# A nanobody against the strands and acidic helices of a DUF1292 protein

A tyrosine lies on a β-strand in the middle of this site, offering a binder both its aromatic ring and its backbone. It belongs to the target, a DUF1292 domain-containing protein, and is flanked by other strand residues and by helices rich in aspartate and glutamate. All structures and binding effects described here were predicted by computation, and none was measured in a laboratory.

Target sequence: MSVSIKEAAMRRDEEGSYVGKTVFELEGHKAGYEINFFSKKGKDWDYSLSFADEPGSEELFLELDARLEEDDELFDLLLDAALDAEQA

Starting nanobody (VHH): QVQLVESGGGSVQAGGSLRLSCAASGSISSINAMGWFRQAPGKEREGVAALRLATGRAYYADSVKGRFTVSLDNAKNTVYLQMNSLKPEDTALYYCAAMQFFREFSDTEANVDYWGQGTQVTVSA

Residues are numbered sequentially along each chain, without an antibody numbering scheme. Every edit was made in the nanobody, and each candidate was built from and compared with the best design so far, called the incumbent.

## The strand face and the helix beside it

F101L, in CDR3, was predicted to bind far worse than the starting design. Phe101 had lain against the target's Asn36, Phe37, Phe38, Asp46, Tyr47 and Ser48, whereas the leucine candidate had no reliable bound arrangement. Leucine is also hydrophobic, but it probably could not cover this strand surface as a broad, flat ring did.

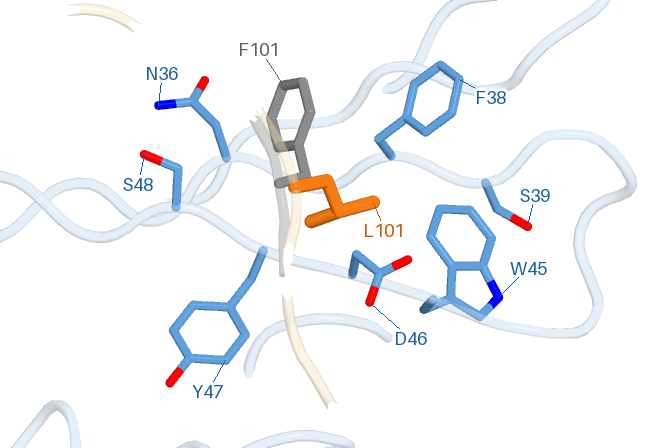
F101L overlaid on the earlier pose near the target's Phe38, Tyr47 and Ser48, with the old side chain gray, the new one orange and target residues blue, as in all close-ups. In every panel, a dashed line is a polar contact in that particular model; only those that persist from model to model count as bonds in the text.

With T55F, in CDR2, predicted binding improved, and the candidate became the incumbent. Thr55 had only grazed the target's Leu62 and Asp65, while phenylalanine packed along the helix at Asp65, Ala66 and Glu69. The nanobody's Asn111 also came to rest on the target's Asp46. The larger side chain plausibly buried surface that threonine had left open.

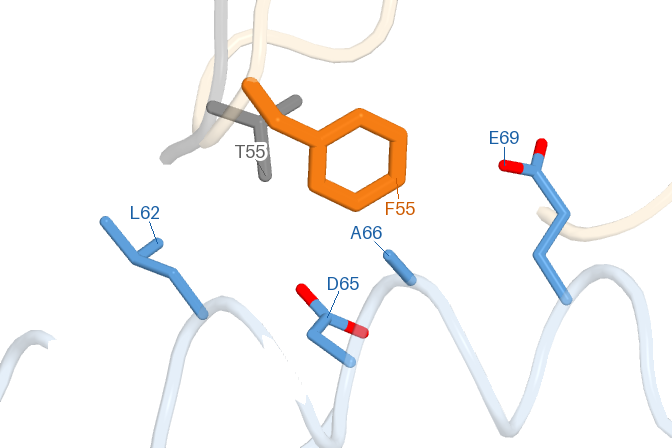
T55F beside the target's Leu62, Asp65, Ala66 and Glu69.

F101L was tried again on this new incumbent, and was again expected to bind far worse. The ring's spread of strand contacts gave way to an uncertain pose, suggesting that the added packing in CDR2 could not compensate for its loss.

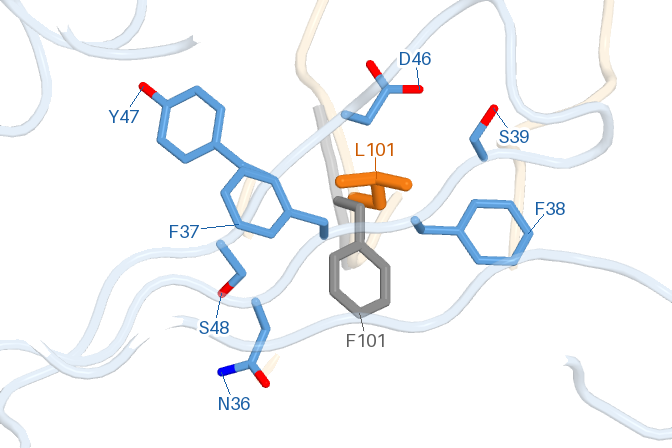
F101L overlaid on the earlier pose, among the target's Phe37, Phe38 and Tyr47.

## Between the tyrosine and the carboxylates

R103N, in CDR3, brought a large drop in predicted binding. Arg103 had packed on the target's Tyr47, Glu69 and Phe75, formed a salt bridge with Asp72 and hydrogen-bonded to the backbone of Leu68 and Glu69, while its own backbone bonded to Asp46. No dependable pose emerged with asparagine, which is short and neutral and presumably could supply neither the reach nor the charge.

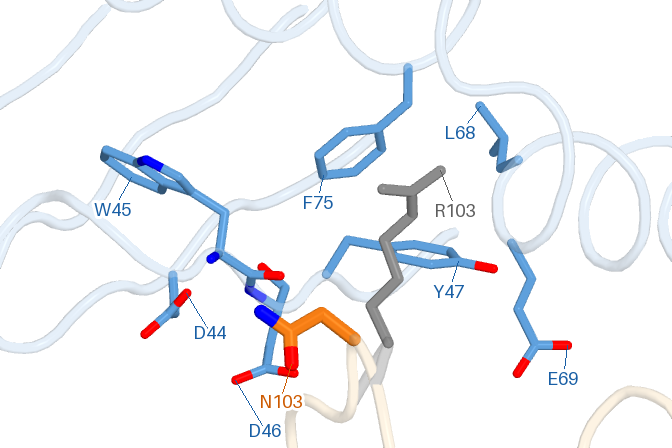
R103N overlaid on the earlier pose, near the target's Tyr47, Leu68, Glu69 and Phe75.

The CDR2 edit R52M was also predicted to bind far worse. Arg52 had hydrogen-bonded to the target's Tyr47 and formed salt bridges with Asp65 and Glu69, and without it the binding mode became uncertain. Methionine keeps much of arginine's length, so the result pointed to the charged, hydrogen-donating tip as the useful part.

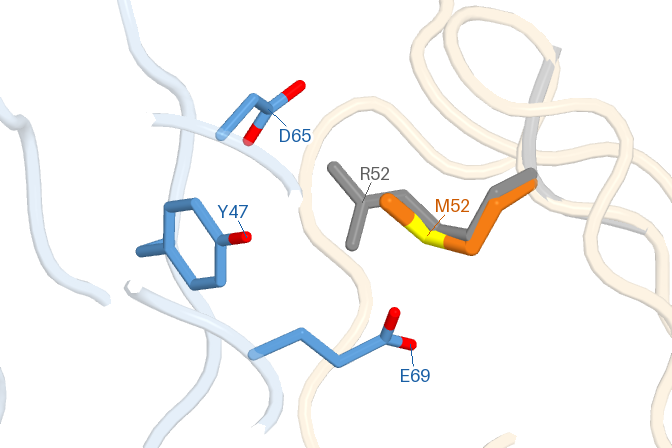
R52M overlaid on the earlier pose, facing the target's Tyr47, Asp65 and Glu69.

## The strand edge and its surroundings

For N32L, in CDR1, the prediction was much worse binding. Asn32 had made a hydrogen bond to the target's Ser48, and the leucine candidate could not be placed with confidence. Leucine is close to asparagine in size, but its side chain cannot hydrogen-bond.

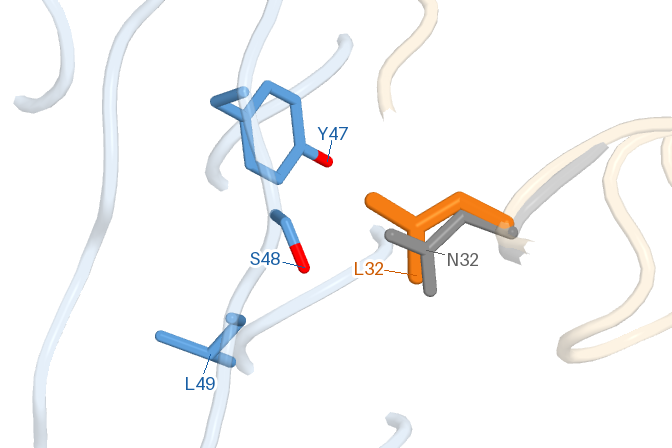
N32L overlaid on the earlier pose, by the target's Tyr47, Ser48 and Leu49.

N32H was likewise modelled as a far worse binder. No trustworthy pose remained to show whether histidine could inherit the bond to the target's Ser48. Since histidine is polar, polarity alone was apparently not enough, and the compact shape of asparagine may have mattered.

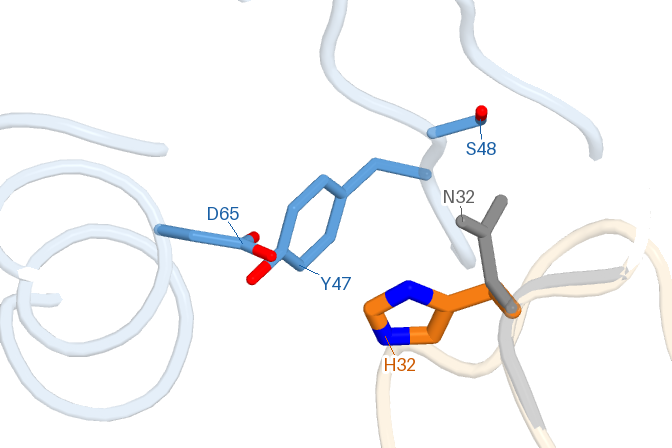
N32H overlaid on the earlier pose, by the target's Tyr47, Ser48 and Asp65.

A54K, in CDR2, made predicted binding far worse. Ala54 had sat just within reach of the target's Leu62 and Asp65, and lysine left the complex poorly defined. A positive charge might seem suited to an acidic helix, but there may have been too little room for so long a side chain.

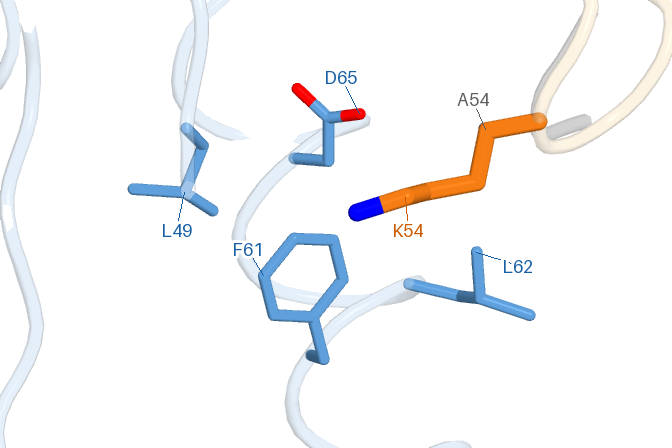
A54K overlaid on the earlier pose, near the target's Phe61, Leu62 and Asp65.

Predicted binding also fell sharply with F102R, in CDR3. Phe102 had formed a backbone-to-backbone hydrogen bond with the target's Tyr47, and the arginine candidate gave no convincing pose. Arginine has the same backbone groups, so this contact did not explain the result. The ring may have helped to shape the loop.

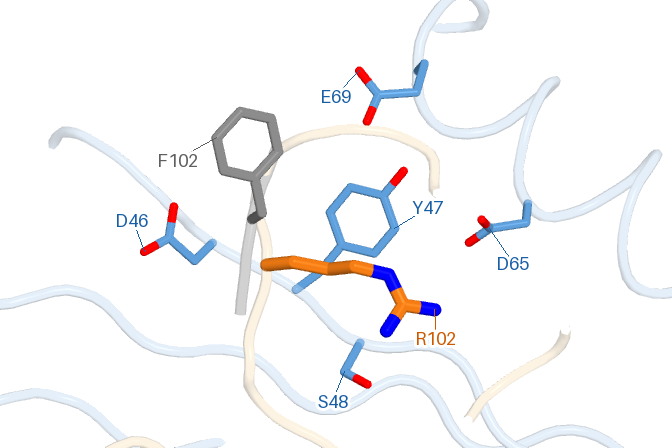
F102R near the target's Asp46, Tyr47, Asp65 and Glu69.

## Around the target's Glu69

Y59I/E104T, pairing edits in CDR2 and CDR3, was predicted to bind better and became the incumbent. Tyr59 had hydrogen-bonded to the target's Glu69, and isoleucine packed against that residue instead. Glu104 had hardly met the target's Asp46, whereas threonine both packed on Glu69 and hydrogen-bonded to it.

Nearby, the nanobody's Arg52 added packing on Tyr47 and Asp65, Asn32 exchanged its bond to Ser48 for packing, and Phe55 left Asp65 and Ala66. Removing a negative charge beside an acidic surface may have helped, but neither edit was tested alone, so the gain belonged to the pair.

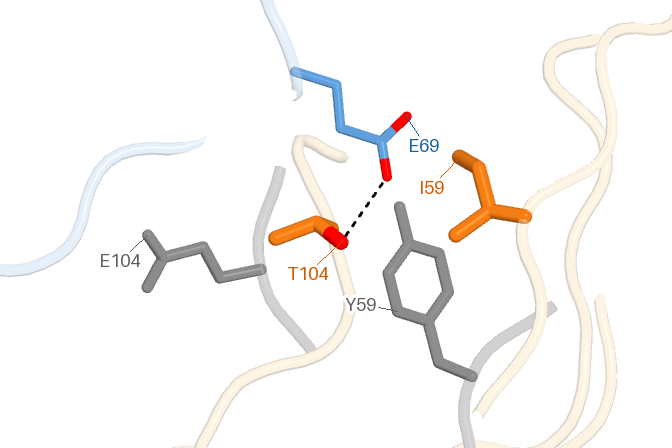
Y59I/E104T around the target's Glu69.

I59L left predicted binding about the same, and isoleucine was retained. Leucine packed on the target's Glu69 as its isomer had, suggesting that either aliphatic shape would serve. The nanobody's Thr104 lost its hydrogen bond to Glu69 and Arg103 its bond to that residue's backbone, without evident cost.

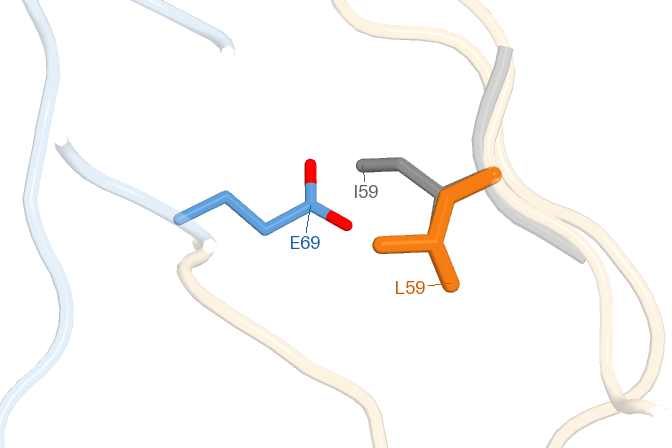
I59L against the target's Glu69.

## The strand face and the adjoining loop

F101R was predicted to bind far worse than the incumbent. The packing of Phe101 on the target's Asn36, Phe37, Phe38, Asp46 and Tyr47 was replaced by no well-defined pose. Neither leucine's hydrophobicity nor arginine's length had substituted, which suggested a preference for the aromatic ring itself.

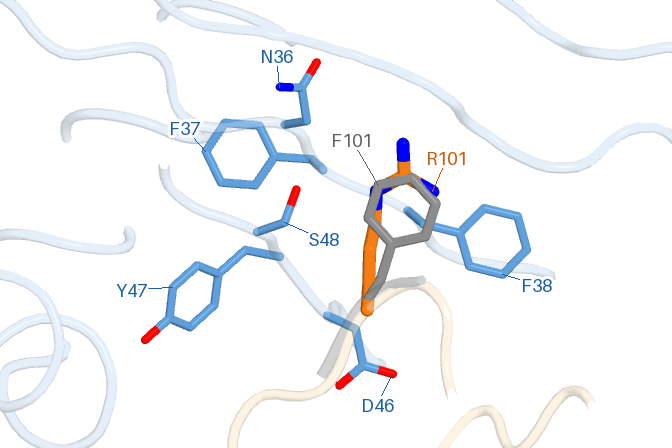
F101R by the target's Asn36, Phe37, Phe38, Asp46 and Tyr47.

The pair I59Y/T108G gave much worse predicted binding. Ile59 had packed on the target's Glu69, and Thr108, in CDR3, had only brushed Asp44 in a target loop. The candidate had no reliable pose. Tyrosine might have fitted poorly alongside the nanobody's new Thr104, or glycine might have loosened CDR3, but the two effects could not be separated.

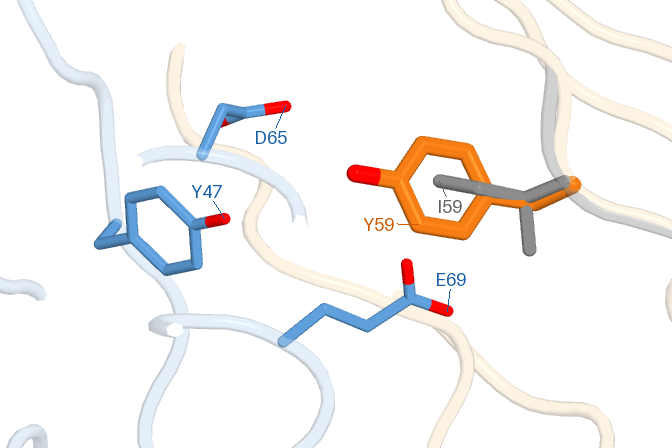
The I59Y edit overlaid on the earlier pose, near the target's Tyr47, Asp65 and Glu69.

On its own, T108L was expected to bind far worse, and its position on the target was uncertain. Threonine's slight contact with the target's Asp44 did little to explain so large a change. Its small, polar side chain may instead have supported the conformation of CDR3.

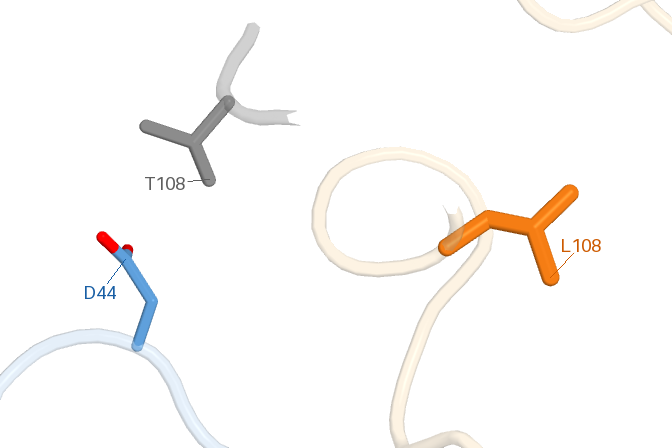
T108L overlaid on the earlier pose, next to the target's Asp44.

## The hydrophobic patch and the interface rim

The F55L candidate was predicted to bind far worse. In the incumbent, Phe55 had by now settled against the target's Phe51, Glu58, Phe61 and Leu62, a largely hydrophobic patch. Leucine packed on Leu62, Asp65 and Ala66 instead, and the nanobody's Arg57 lost its packing and salt bridge with Asp65. Asn32 regained its bond to the target's Ser48, but that apparently did not offset these losses.

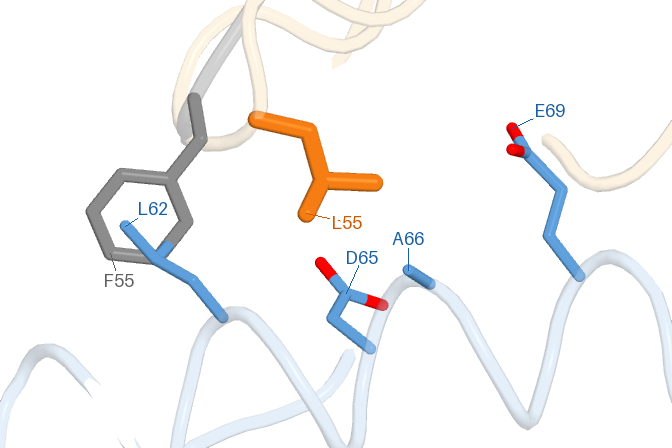
F55L with the earlier binder laid onto the new pose, beside the target's Leu62, Asp65, Ala66 and Glu69.

A33V, in CDR1, improved predicted binding and was carried forward in the new incumbent. Neither alanine nor valine made steady contact with the target. Elsewhere, the nanobody's Asn32 lost its packing on Ser48, Arg52 its packing on Asp65 and Arg103 its bond to the Glu69 backbone, while Asp107 approached the target's like-charged Asp44 and Asp46. These changes did not account for the gain. Valine may have steadied the binding loops from within the nanobody.

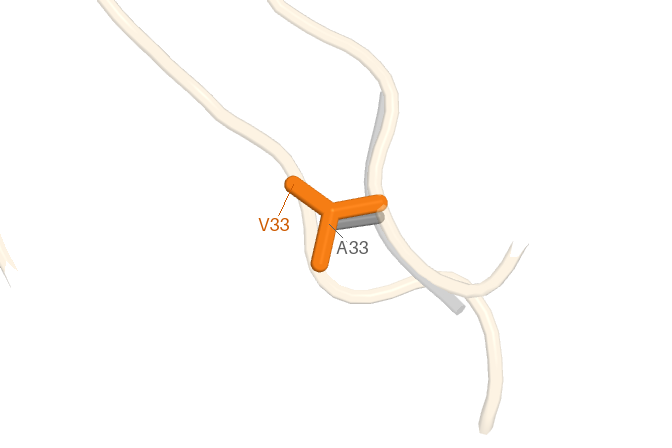
A33V, with no target residue close enough to be drawn.

A110G, in CDR3, made no appreciable difference to predicted binding, so alanine stayed. Both residues hydrogen-bonded through their backbone to the target's Lys40, an interaction that evidently did not need the methyl group.

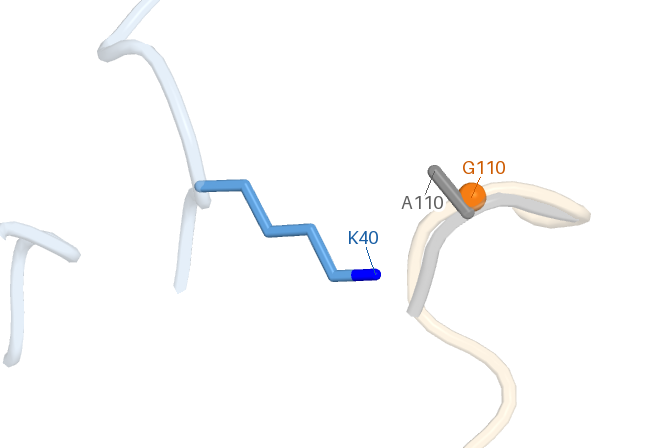
A110G beside the target's Lys40.

With F55K, predicted binding became far worse. The ring's contacts with the target's Phe51, Glu58, Phe61 and Leu62 gave way to an unresolved pose. Although Glu58 offered a possible charge partner, a flexible, charged chain was probably a poor match for the nonpolar residues around it.

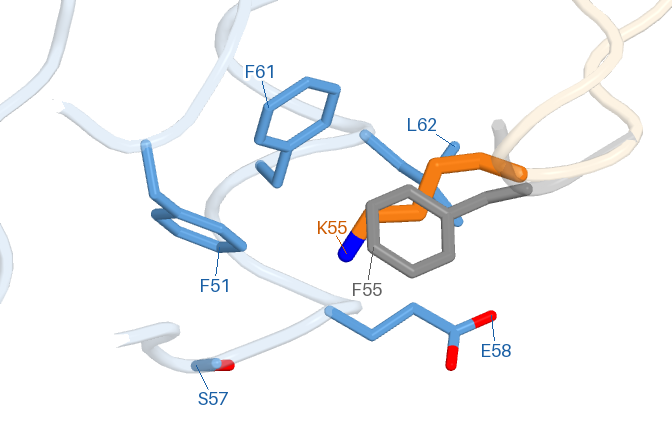
F55K overlaid on the earlier pose, near the target's Phe51, Glu58, Phe61 and Leu62.

F55T, which restored the starting residue, was modelled as binding far worse. Threonine still touched the target's Phe61 and Leu62 but no longer packed on Phe51 or Glu58. The nanobody's Arg57 also lost its packing on Leu62 and Asp65 and its salt bridge with Asp65. As with leucine, the result suggested that the ring both covered the patch and helped to position its neighbor.

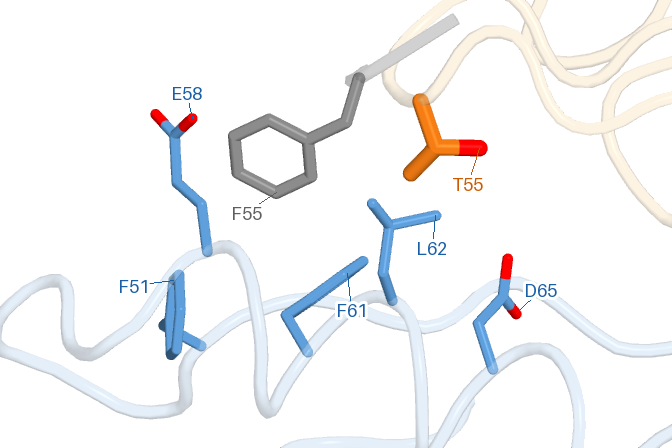
F55T near the target's Phe51, Glu58, Phe61, Leu62 and Asp65.

## The whole interface

The best design overall carried A33V/T55F/Y59I/E104T. It was predicted to bind far better than the starting nanobody, and its interface was modelled with confidence.

Final nanobody: QVQLVESGGGSVQAGGSLRLSCAASGSISSINVMGWFRQAPGKEREGVAALRLAFGRAIYADSVKGRFTVSLDNAKNTVYLQMNSLKPEDTALYYCAAMQFFRTFSDTEANVDYWGQGTQVTVSA

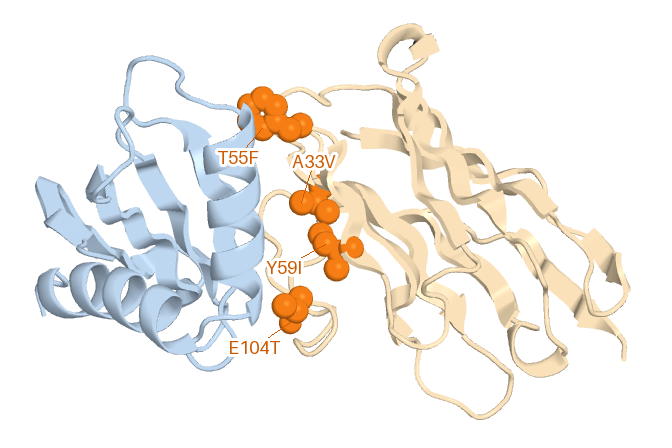
The final complex, with the target pale blue, the nanobody pale orange and the side chains that differ from the start as orange spheres.

The predictions favored two aromatic anchors on the nanobody: Phe101 on the strand face around the target's Phe38 and Tyr47, and Phe55 on the patch formed by Phe51, Phe61 and Leu62. They also favored long, positive side chains toward the acidic helices, with the nanobody's Arg52 paired to Asp65 and Glu69 and Arg103 paired to Asp72. Arg57 added salt bridges to Asp65 and Glu69, though it was never edited.

Near the target's Glu69, the favored combination was isoleucine or leucine at nanobody position 59 with neutral threonine at 104. Backbone hydrogen bonds from the nanobody's Phe102, Arg103 and Ala110 tied CDR3 to the target's Tyr47, Asp46 and Lys40, and valine was preferred to alanine at position 33, away from the contact surface.

The predictions argued against giving up either aromatic anchor, neutralizing Arg52 or Arg103, or replacing the nanobody's Asn32, Ala54 or Thr108 with bulkier or more hydrophobic residues. Acidic as the target is, positive charge introduced at nanobody positions 54, 55, 101 or 102 was strongly disfavored.